How does a protein take hold of a surface where oily side chains lie among histidines and charged groups? It has to cover the hydrophobic parts without leaving their polar neighbours stripped of water and short of partners. That is the problem posed by our target, the PTS glucose transporter subunit IIA from Citroniella saccharovorans.

Here is the target sequence: MFSPAEGEIIALDQVEDELFSKKMLGDGFAVIPSDGNFYAPCSGTITLFHKANHAFGITTEDGLEVLVHVGLDTVELGGEGFTPILSEGQKVQAGDLILKTNLKLLEDRGLKTVTPVTIVNFQDYSISDINYKADFKTPVLQYEKIG

And here is our starting binder, a nanobody: QVQLVESGGGPVEAGGSLRLSCAASGRGLRALNVAWFRQAPGKEREFLSVLSLGIGSESIADSVKGRFTMSRDPAKITVYLQMNGLKPEDTAVYYCAAGLPKSIFRTRREDQYDDWGQGTQVTVSS

Here is the predicted structure of the unmutated complex.
């Protein structure tokens, strides 16, 4: 599984929102994006795309459920600053562009741009340690279905 | 464990409106998926709608789309189901249900909901 954006990989427990830092929406990592292009972190189908466009979810063929949530409290923008490139129901390969985000707008509104990337059904998988030094083309984590 | 209390049911004339409330209490409330189901006499329980509180997403069954809408009270963990244009066929016991984050991808399945309210009766007269 790859980072959905160019930027710094940080531990999920460093995210300043308990929904993510306490794994309430799954386990994984976060990226502090350096630009506003957001790509599929894995191959599968886009099975969730929030109406306000700030979050999307991919389900892999083996059933992994990955949530990408751009920024914190960004639902409050009501879609402003988010331009979807793909839509719910579409099949994707890792690296496909899904969403463009105006990071400057988020910052101007006082919103954090840190982007959690979580496996919601993480209890069904063995998840590797996070590669905090991963570049955009290097896997951040690996997973294997339990059983 | 989450406890759920439904309210707002009762008798209503066809074409009328009701607003159901689901008040949630317990732990982990910020990440809940809160859904409405209904069960008419002699029928299986039917999914109606869900609000995923953690990310604010919502989904509504096609059978009630355009007539039923969901909302929430931001000051409380209370979810509402606004029901407009009610028909005799809407007569049922309406249940509120809560599920943890894994149901965010499988929200229509009743087996994804761990906690259920006792139900509130809605009766639509012709």
């Amino acid at each position: 599984m790859f980072s959905p954006a160019e930027g710094e990989i940080i531990a999920l427990d460093q995210v300043e929102d308990e929904l993510f830092s306490k794994k309430m929406l799954g386990d994984g990592f976060a990226v502090i994006p350096s630009d506003g292009n957001f790509y599929a972190p894995c191959s599968g189908t886009i099975t969730l795309f929030h109406k306000a466009n700030h979050a999307f979810g991919i389900t892999t063929e083996d059933g992994l459920e990955v949530l990408v949530h751009v920024g914190l409290d960004t639902v409050e923008l009501g879609g402003e600053g988010f331009t979807p490139i793909l839509s719910e129901g579409q099949k994707v390969q890792a690296g496909d562009l899904i969403l463009k985000t105006n990071l400057k707008l988020l910052e101007d509104r006082g919103l954090k741009t840190v982007t959690p990337v979580t496996i919601v059904n993480f209890q069904d998988y063995s998840i590797s340690d996070i590669n905090y030094k991963a570049d955009f083309k290097t896997p951040v984590l690996q997973y294997e279905k339990i059983g | 464990q989450v406890q759920l209390v439904e309210s707002g049911g009762g008798p209503v004339e066809a074409g009328g409106s009701l607003r159901l409330s689901c008040a949630a209490s317990g732990r982990g409330l910020r990440a809940l998926n809160v859904a409405w189901f209904r069960q008419a006499p002699g029928k299986e329980r039917e999914f109606l709608s869900v609000l995923s509180l953690g990310i604010g997403s919502e989904s509504i069954a096609d059978s009630v789309k355009g007539r039923f809408t969901m909302s929430r009270d931001p000051a409380k963990i209370t979810v509402y189901l606004q029901m407009n244009g009610l028909k005799p066929e809407d007569t049922a016991v309406y249940y509120c249900a809560a599920g943890l984050p894994k149901s965010i991808f499988r929200t229509r399945r009743e087996d994804q909901y761990d906690d259920w309210g006792q139900g509130t009766q809605v009766t639509v007269s012709s």

Residues are numbered sequentially along each chain, without an antibody numbering scheme. All structures and outcomes here are model predictions, untested by experiment.

At the outset, the nanobody's first binding loop, CDR1, meets target Asp17, Leu19 and Met24. CDR2 lies along target His50, and CDR3 reaches target Leu48, Glu65 and Val120, among others. Each step makes substitutions in the best design so far, which I call the template, and is judged against it.

We begin with p.Lys102Leu in CDR3, which is expected to hurt. The lysine only grazes target Glu65 and Val120, yet with leucine the binder cannot be placed reliably. Perhaps a positive charge near the glutamate is useful even without a salt bridge. The starting design remains the template.

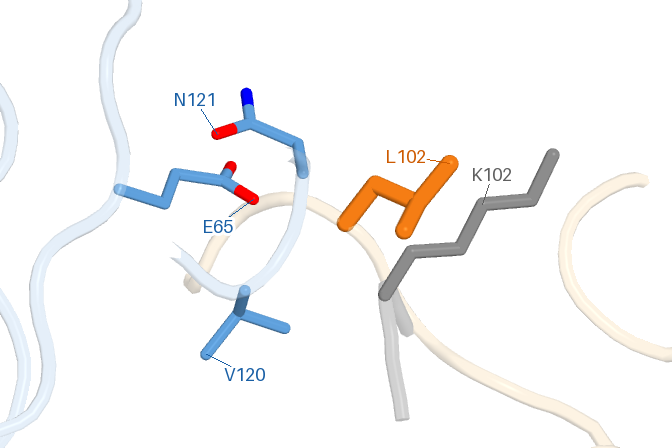
Here p.Lys102Leu is laid onto the earlier pose, with the old side chain gray, the new one orange, and target Glu65, Val120 and Asn121 blue. Here and below, any dashes link polar atoms that lie close in one sampled model; the text counts only contacts that most of the models share.

In CDR2, p.Ile55Gly + p.Gly56Ser is predicted to be strongly deleterious. Both original residues make backbone hydrogen bonds to target His50, and the isoleucine also rests against target Leu48, His50 and His69. The variant has no dependable binding geometry. Lost hydrophobic surface or an altered loop shape could be responsible.

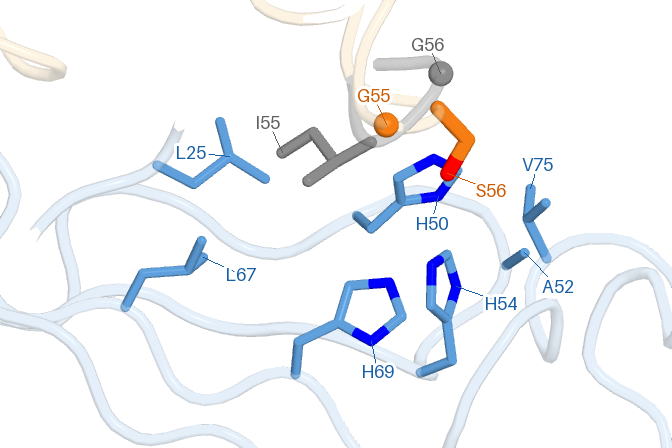
The pair p.Ile55Gly + p.Gly56Ser is overlaid on the earlier pose, near target His50, His54 and His69.

With p.Ala31Gly in CDR1, the design is expected to be a much stronger binder. Alanine sits against target Met24, whereas glycine just brushes target Leu19, and binder Ile55 loses its contact with target Leu48. These contacts do not explain the gain, though glycine may relieve crowding or allow a better backbone conformation. This becomes the template.

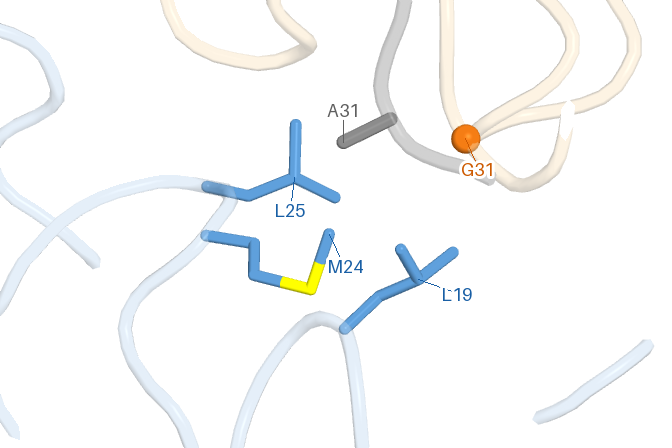
The site of p.Ala31Gly is shown with target Leu19, Met24 and Leu25.

The next step, p.Gly31Pro + p.Ser57Asn, is expected to hurt badly. Proline gains packing against target Leu19 and Met24, while asparagine in CDR2 keeps serine's contacts with target His50. Elsewhere, binder Ile55 lets go of target His54 and His69, and binder Pro101 leaves target Met24. A rigid proline may disturb the neighbouring loops, but its effect is not isolated. We keep the template.

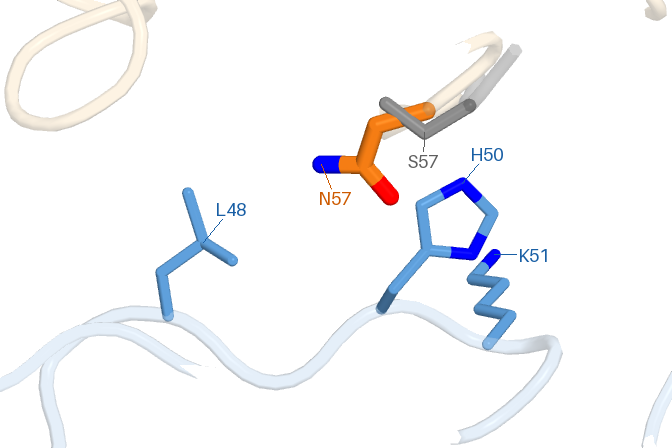
The p.Ser57Asn substitution appears beside target Leu48, His50 and Lys51.

Back in CDR3, p.Ile104Asp is predicted to be highly deleterious. Isoleucine leans on target Leu48, and with aspartate no convincing complex emerges. The likely cost is pulling a carboxylate out of water to face a hydrocarbon that offers it no hydrogen bonds.

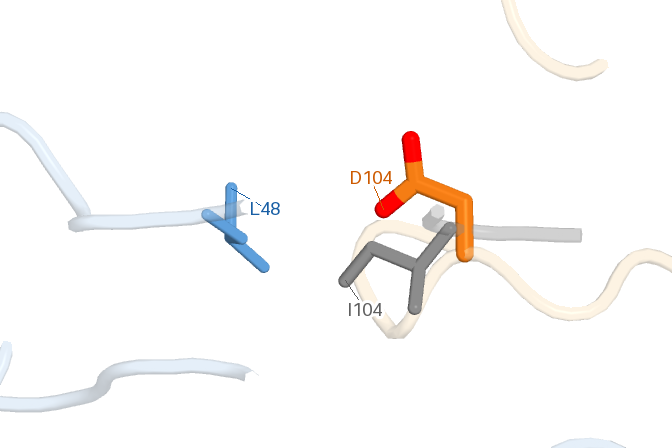
This view shows p.Ile104Asp next to target Leu48.

The variant p.Ile55Ser + p.Gly56Leu is expected to be a far weaker binder. In the template, both positions bond through the backbone to target His50, while the isoleucine also bonds to target His54 and touches target His50 and His69. The variant's placement is uncertain. Both paired changes here remove isoleucine and glycine together, so we cannot tell which matters more.

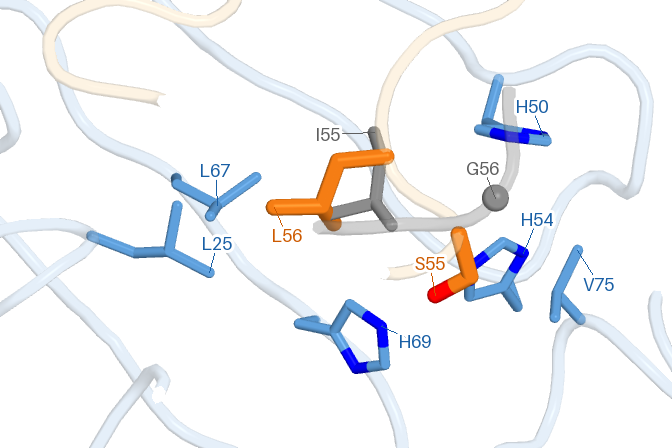
Target His50, His54, Leu67 and His69 are among the residues around p.Ile55Ser + p.Gly56Leu.

Now take p.Arg30Asn + p.Arg106Ser, which is expected to hurt severely. In this template, binder Arg30 in CDR1 only skims target Asp17, Glu18 and Leu19, while binder Arg106 in CDR3 forms a salt bridge with target Glu65. Without the arginines, the binder finds no reliable position, plausibly because both place positive charge near acidic groups.

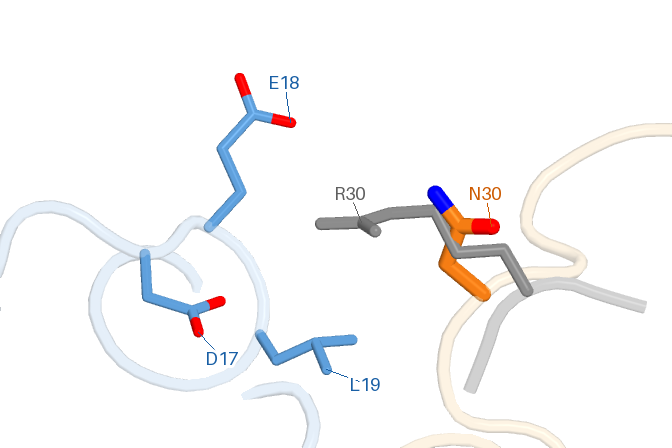
The p.Arg30Asn substitution is drawn with target Asp17, Glu18 and Leu19.

On its own, p.Arg106Ser is also predicted to be strongly deleterious. Serine is short and uncharged, so it cannot replace the salt bridge to target Glu65, and the complex is again poorly defined. This substitution is enough for a large loss, which leaves the effect of asparagine at binder position 30 unknown.

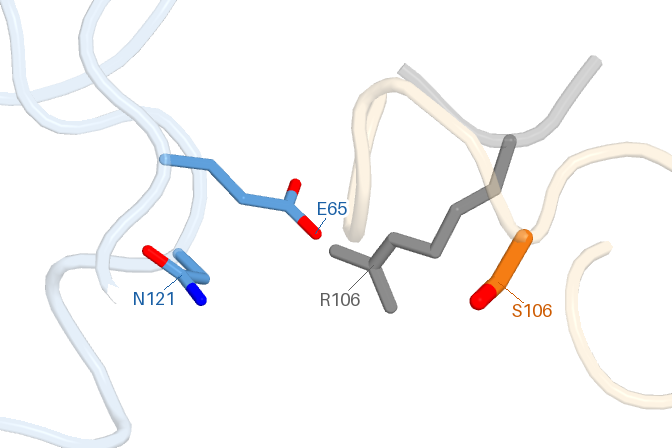
Here p.Arg106Ser is seen with target Glu65 and Asn121.

Returning to CDR1, p.Gly31Phe is expected to give a much weaker binder. Glycine lies at the edge of target Leu19, and with an aromatic ring there, no trustworthy arrangement is found. Taken with alanine and the proline-containing pair, this suggests that the position needs either minimal bulk or glycine's backbone freedom. Glycine stays.

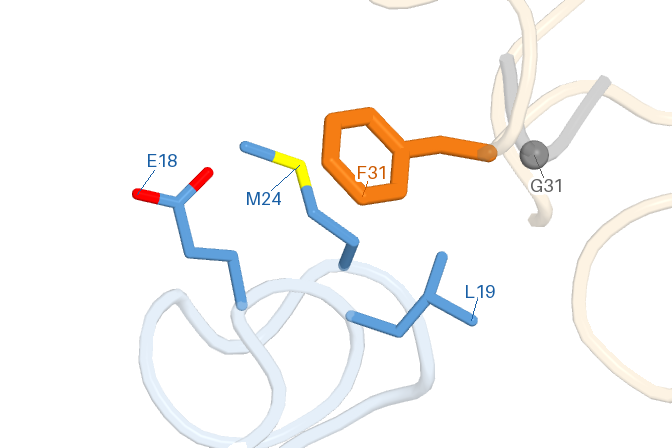
Target Glu18, Leu19 and Met24 frame p.Gly31Phe.

The combination p.Ser57Asp + p.Arg108Glu is predicted to be beneficial. Like serine, the aspartate touches and hydrogen-bonds to target His50, but it also lies against target Lys51 and bonds to that residue's backbone. An acid plausibly suits this basic corner. Binder position 108, in CDR3, has no persistent target contact before or after, although its charge reversal could still contribute.

The whole binder also shifts. Its Arg30 settles against target Leu19, and its Ile55 trades packing on target His50 and His69, and a bond to target His54, for target Leu25 and Leu67. Both substitutions enter the template.

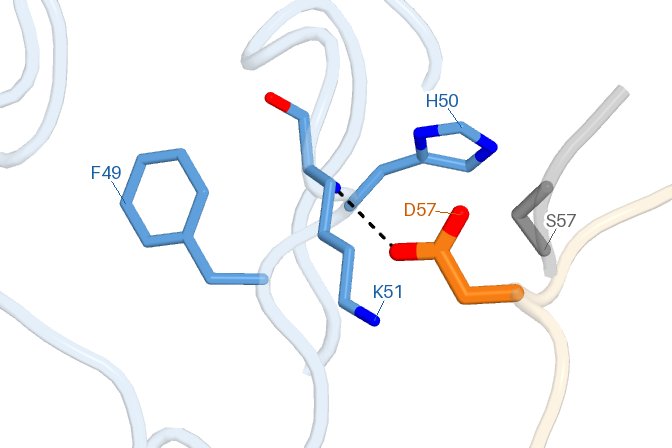
The p.Ser57Asp substitution is shown alongside target Phe49, His50 and Lys51.

Next, p.Ile104Leu is predicted to be neutral. Either residue contacts target Gly57, Glu65 and Val120 and makes a backbone hydrogen bond to that glutamate, but leucine exchanges target Leu48 for Leu67. In CDR2, backbone bonds to target His50 replace the bond from binder Asp57, and binder Ile55 loses some packing. The exchanges seem to balance, and isoleucine stays.

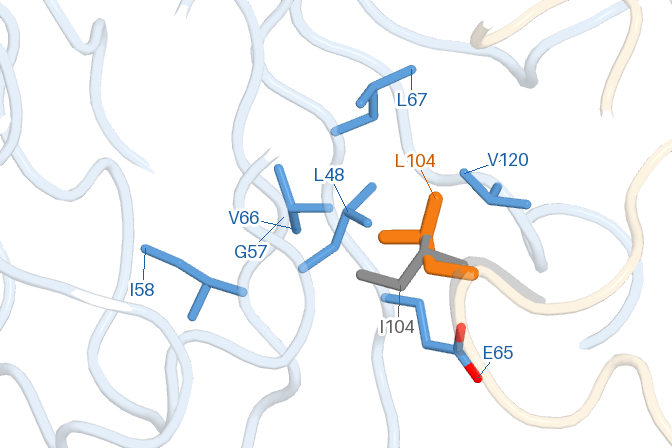
Here p.Ile104Leu sits among target Leu48, Gly57, Glu65, Leu67 and Val120.

With p.Arg30Ser + p.Leu100Trp, we expect a far weaker binder. The arginine now forms a salt bridge with target Asp17 and rests on target Leu19, while the CDR3 leucine meets target Met24. The variant cannot be positioned with any certainty. Lost charge pairing, crowding by tryptophan, or both could account for this.

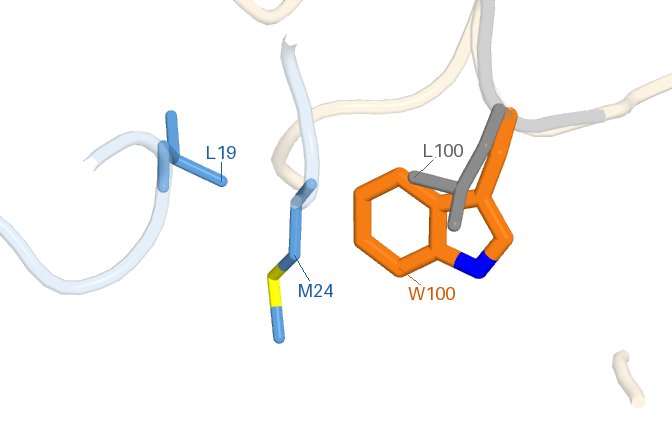
The p.Leu100Trp substitution appears with target Leu19 and Met24.

In CDR1, p.Gly28Asn is expected to help. Glycine makes no lasting contact, whereas asparagine reaches target Met24, and binder Ile55 gives up target Val120. A modest side chain may help by covering more of the methionine while its amide stays near water. We carry asparagine forward.

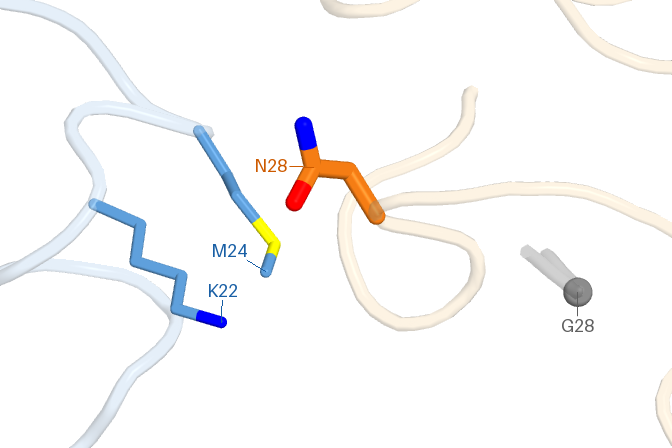
With the old binder laid onto the new pose, p.Gly28Asn is shown near target Lys22 and Met24.

On this new template, p.Ile104Leu is again predicted to be neutral. Leucine preserves the backbone bond to target Glu65 and the contact with target Val120, but packs against target Leu67 in place of Leu48, Gly57 and Glu65. Given the aspartate result, hydrophobic character seems to matter more here than branching. The template is unchanged.

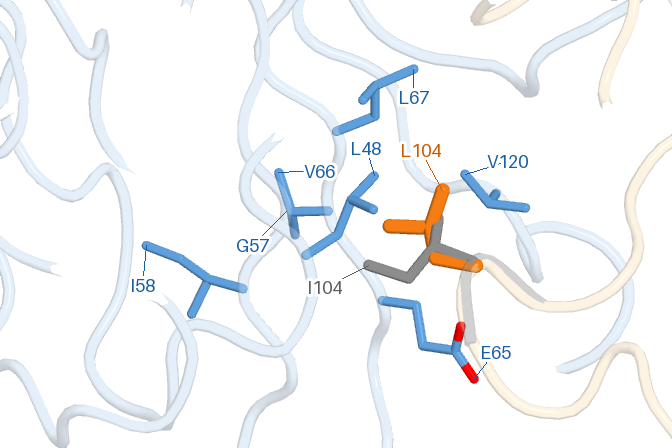
Target Leu48, Glu65, Leu67 and Val120 are drawn around p.Ile104Leu.

The substitution p.Arg30Lys is expected to make little difference. Lysine keeps arginine's packing against target Leu19 but loses the salt bridge to target Asp17. That particular bridge therefore looks dispensable, at least while a long, positive side chain remains. We retain arginine.

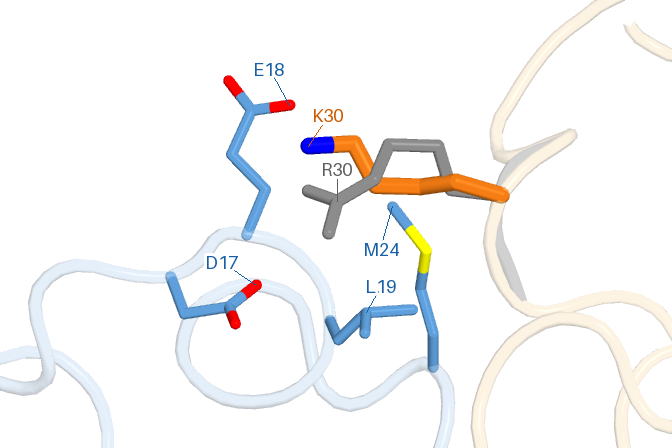
This close-up shows p.Arg30Lys with target Asp17, Glu18, Leu19 and Met24.

In CDR2, p.Ser52Arg is predicted to be beneficial. Serine has no sustained contact, and arginine only just reaches target Leu48. Meanwhile, binder Ile55 moves from target Leu25 and Leu67 to target Leu48 and His50. No new salt bridge appears, so the benefit may come indirectly from the way the loop sits. Arginine joins the template.

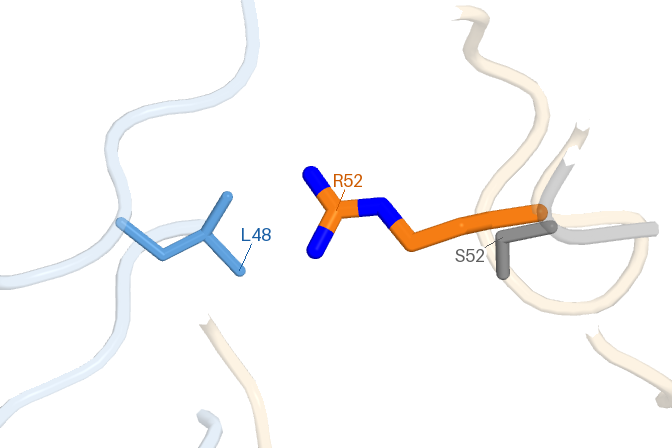
The p.Ser52Arg substitution is pictured beside target Leu48.

The step p.Arg27Leu + p.Asp57Val is expected to hurt. In CDR1, leucine loses arginine's faint contact with target Met24, and in CDR2, valine scarcely reaches target His50, where aspartate is well seated. Binder Asn28 gains packing against target Met24, but binder Ile55 loses it at target Leu48 and His50, as does binder Ile104 at target Gly57. A loosened CDR2 is a plausible cause, though either substitution could contribute. Neither is kept.

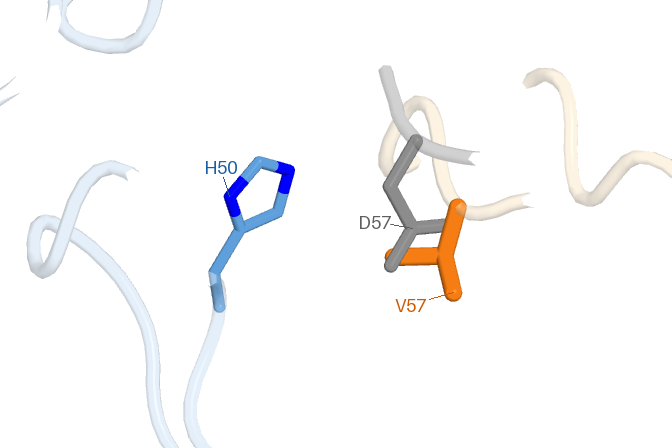
Here p.Asp57Val is shown with target His50.

With p.Gly54Lys in CDR2, the design is expected to be a much weaker binder. Glycine lightly touches target Leu19 and Leu25, and the lysine variant has no well-defined placement. A long, charged side chain probably fits poorly beside these leucines, or the loop may need glycine to turn.

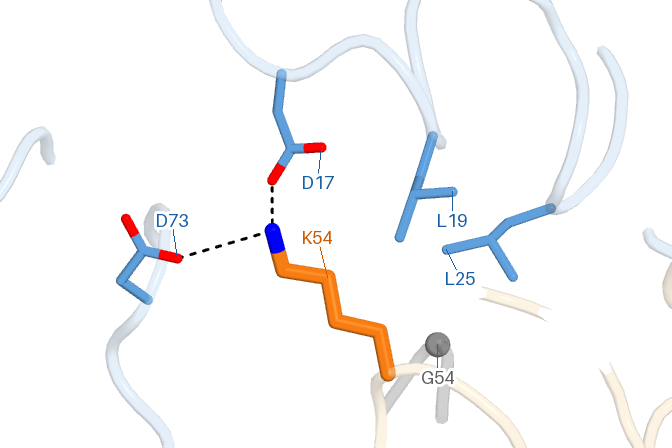
Target Asp17, Leu19, Leu25 and Asp73 are shown around p.Gly54Lys.

The best design overall is therefore the template carrying p.Gly28Asn + p.Ala31Gly + p.Ser52Arg + p.Ser57Asp + p.Arg108Glu. It is expected to be a much stronger binder than the start, and its interface is modelled with confidence.

Here is its sequence: QVQLVESGGGPVEAGGSLRLSCAASGRNLRGLNVAWFRQAPGKEREFLSVLRLGIGDESIADSVKGRFTMSRDPAKITVYLQMNGLKPEDTAVYYCAAGLPKSIFRTEREDQYDDWGQGTQVTVSS

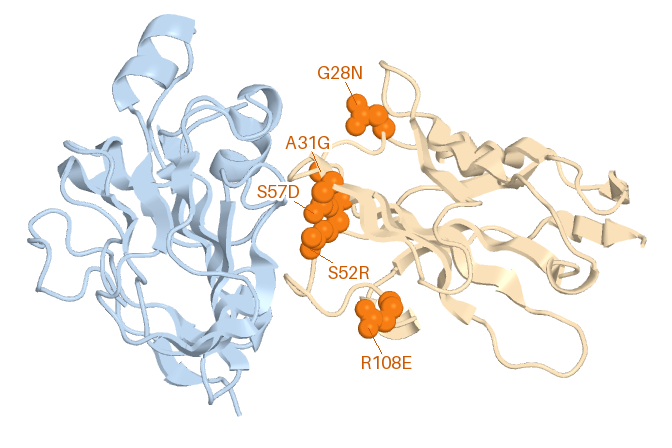
The whole final complex shows the target in pale blue and the binder in pale orange, with side chains that differ from the start as orange spheres.

So what does this target want? In CDR3, the predictions favor hydrophobic packing next to polar partners for target Glu65. Binder position 104 takes isoleucine or leucine against the patch around target Val120, and binder Arg106 supplies the salt bridge. In the final model, binder Ser103 also bonds to that glutamate, binder Phe105 covers target Thr47 and Thr59, and binder Leu100 and Pro101 meet target Met24 and Leu25, although none of these is varied alone.

In CDR2, the predictions favor keeping binder Gly54, Ile55 and Gly56, the last two bonding through the backbone to target His50. They also favor binder Arg52 and Asp57, with the aspartate's benefit seen only together with binder Glu108. In CDR1, they favor glycine at 31 and asparagine at 28, though the latter's contact with target Met24 comes and goes, and they accept arginine or lysine at 30 against target Leu19.

They argue against an acid at binder position 104, against giving up the positive side chains at 102 and 106, and against bulk at 31 or 54. Even where a binder residue hardly meets this target, the model may leave little freedom to replace it.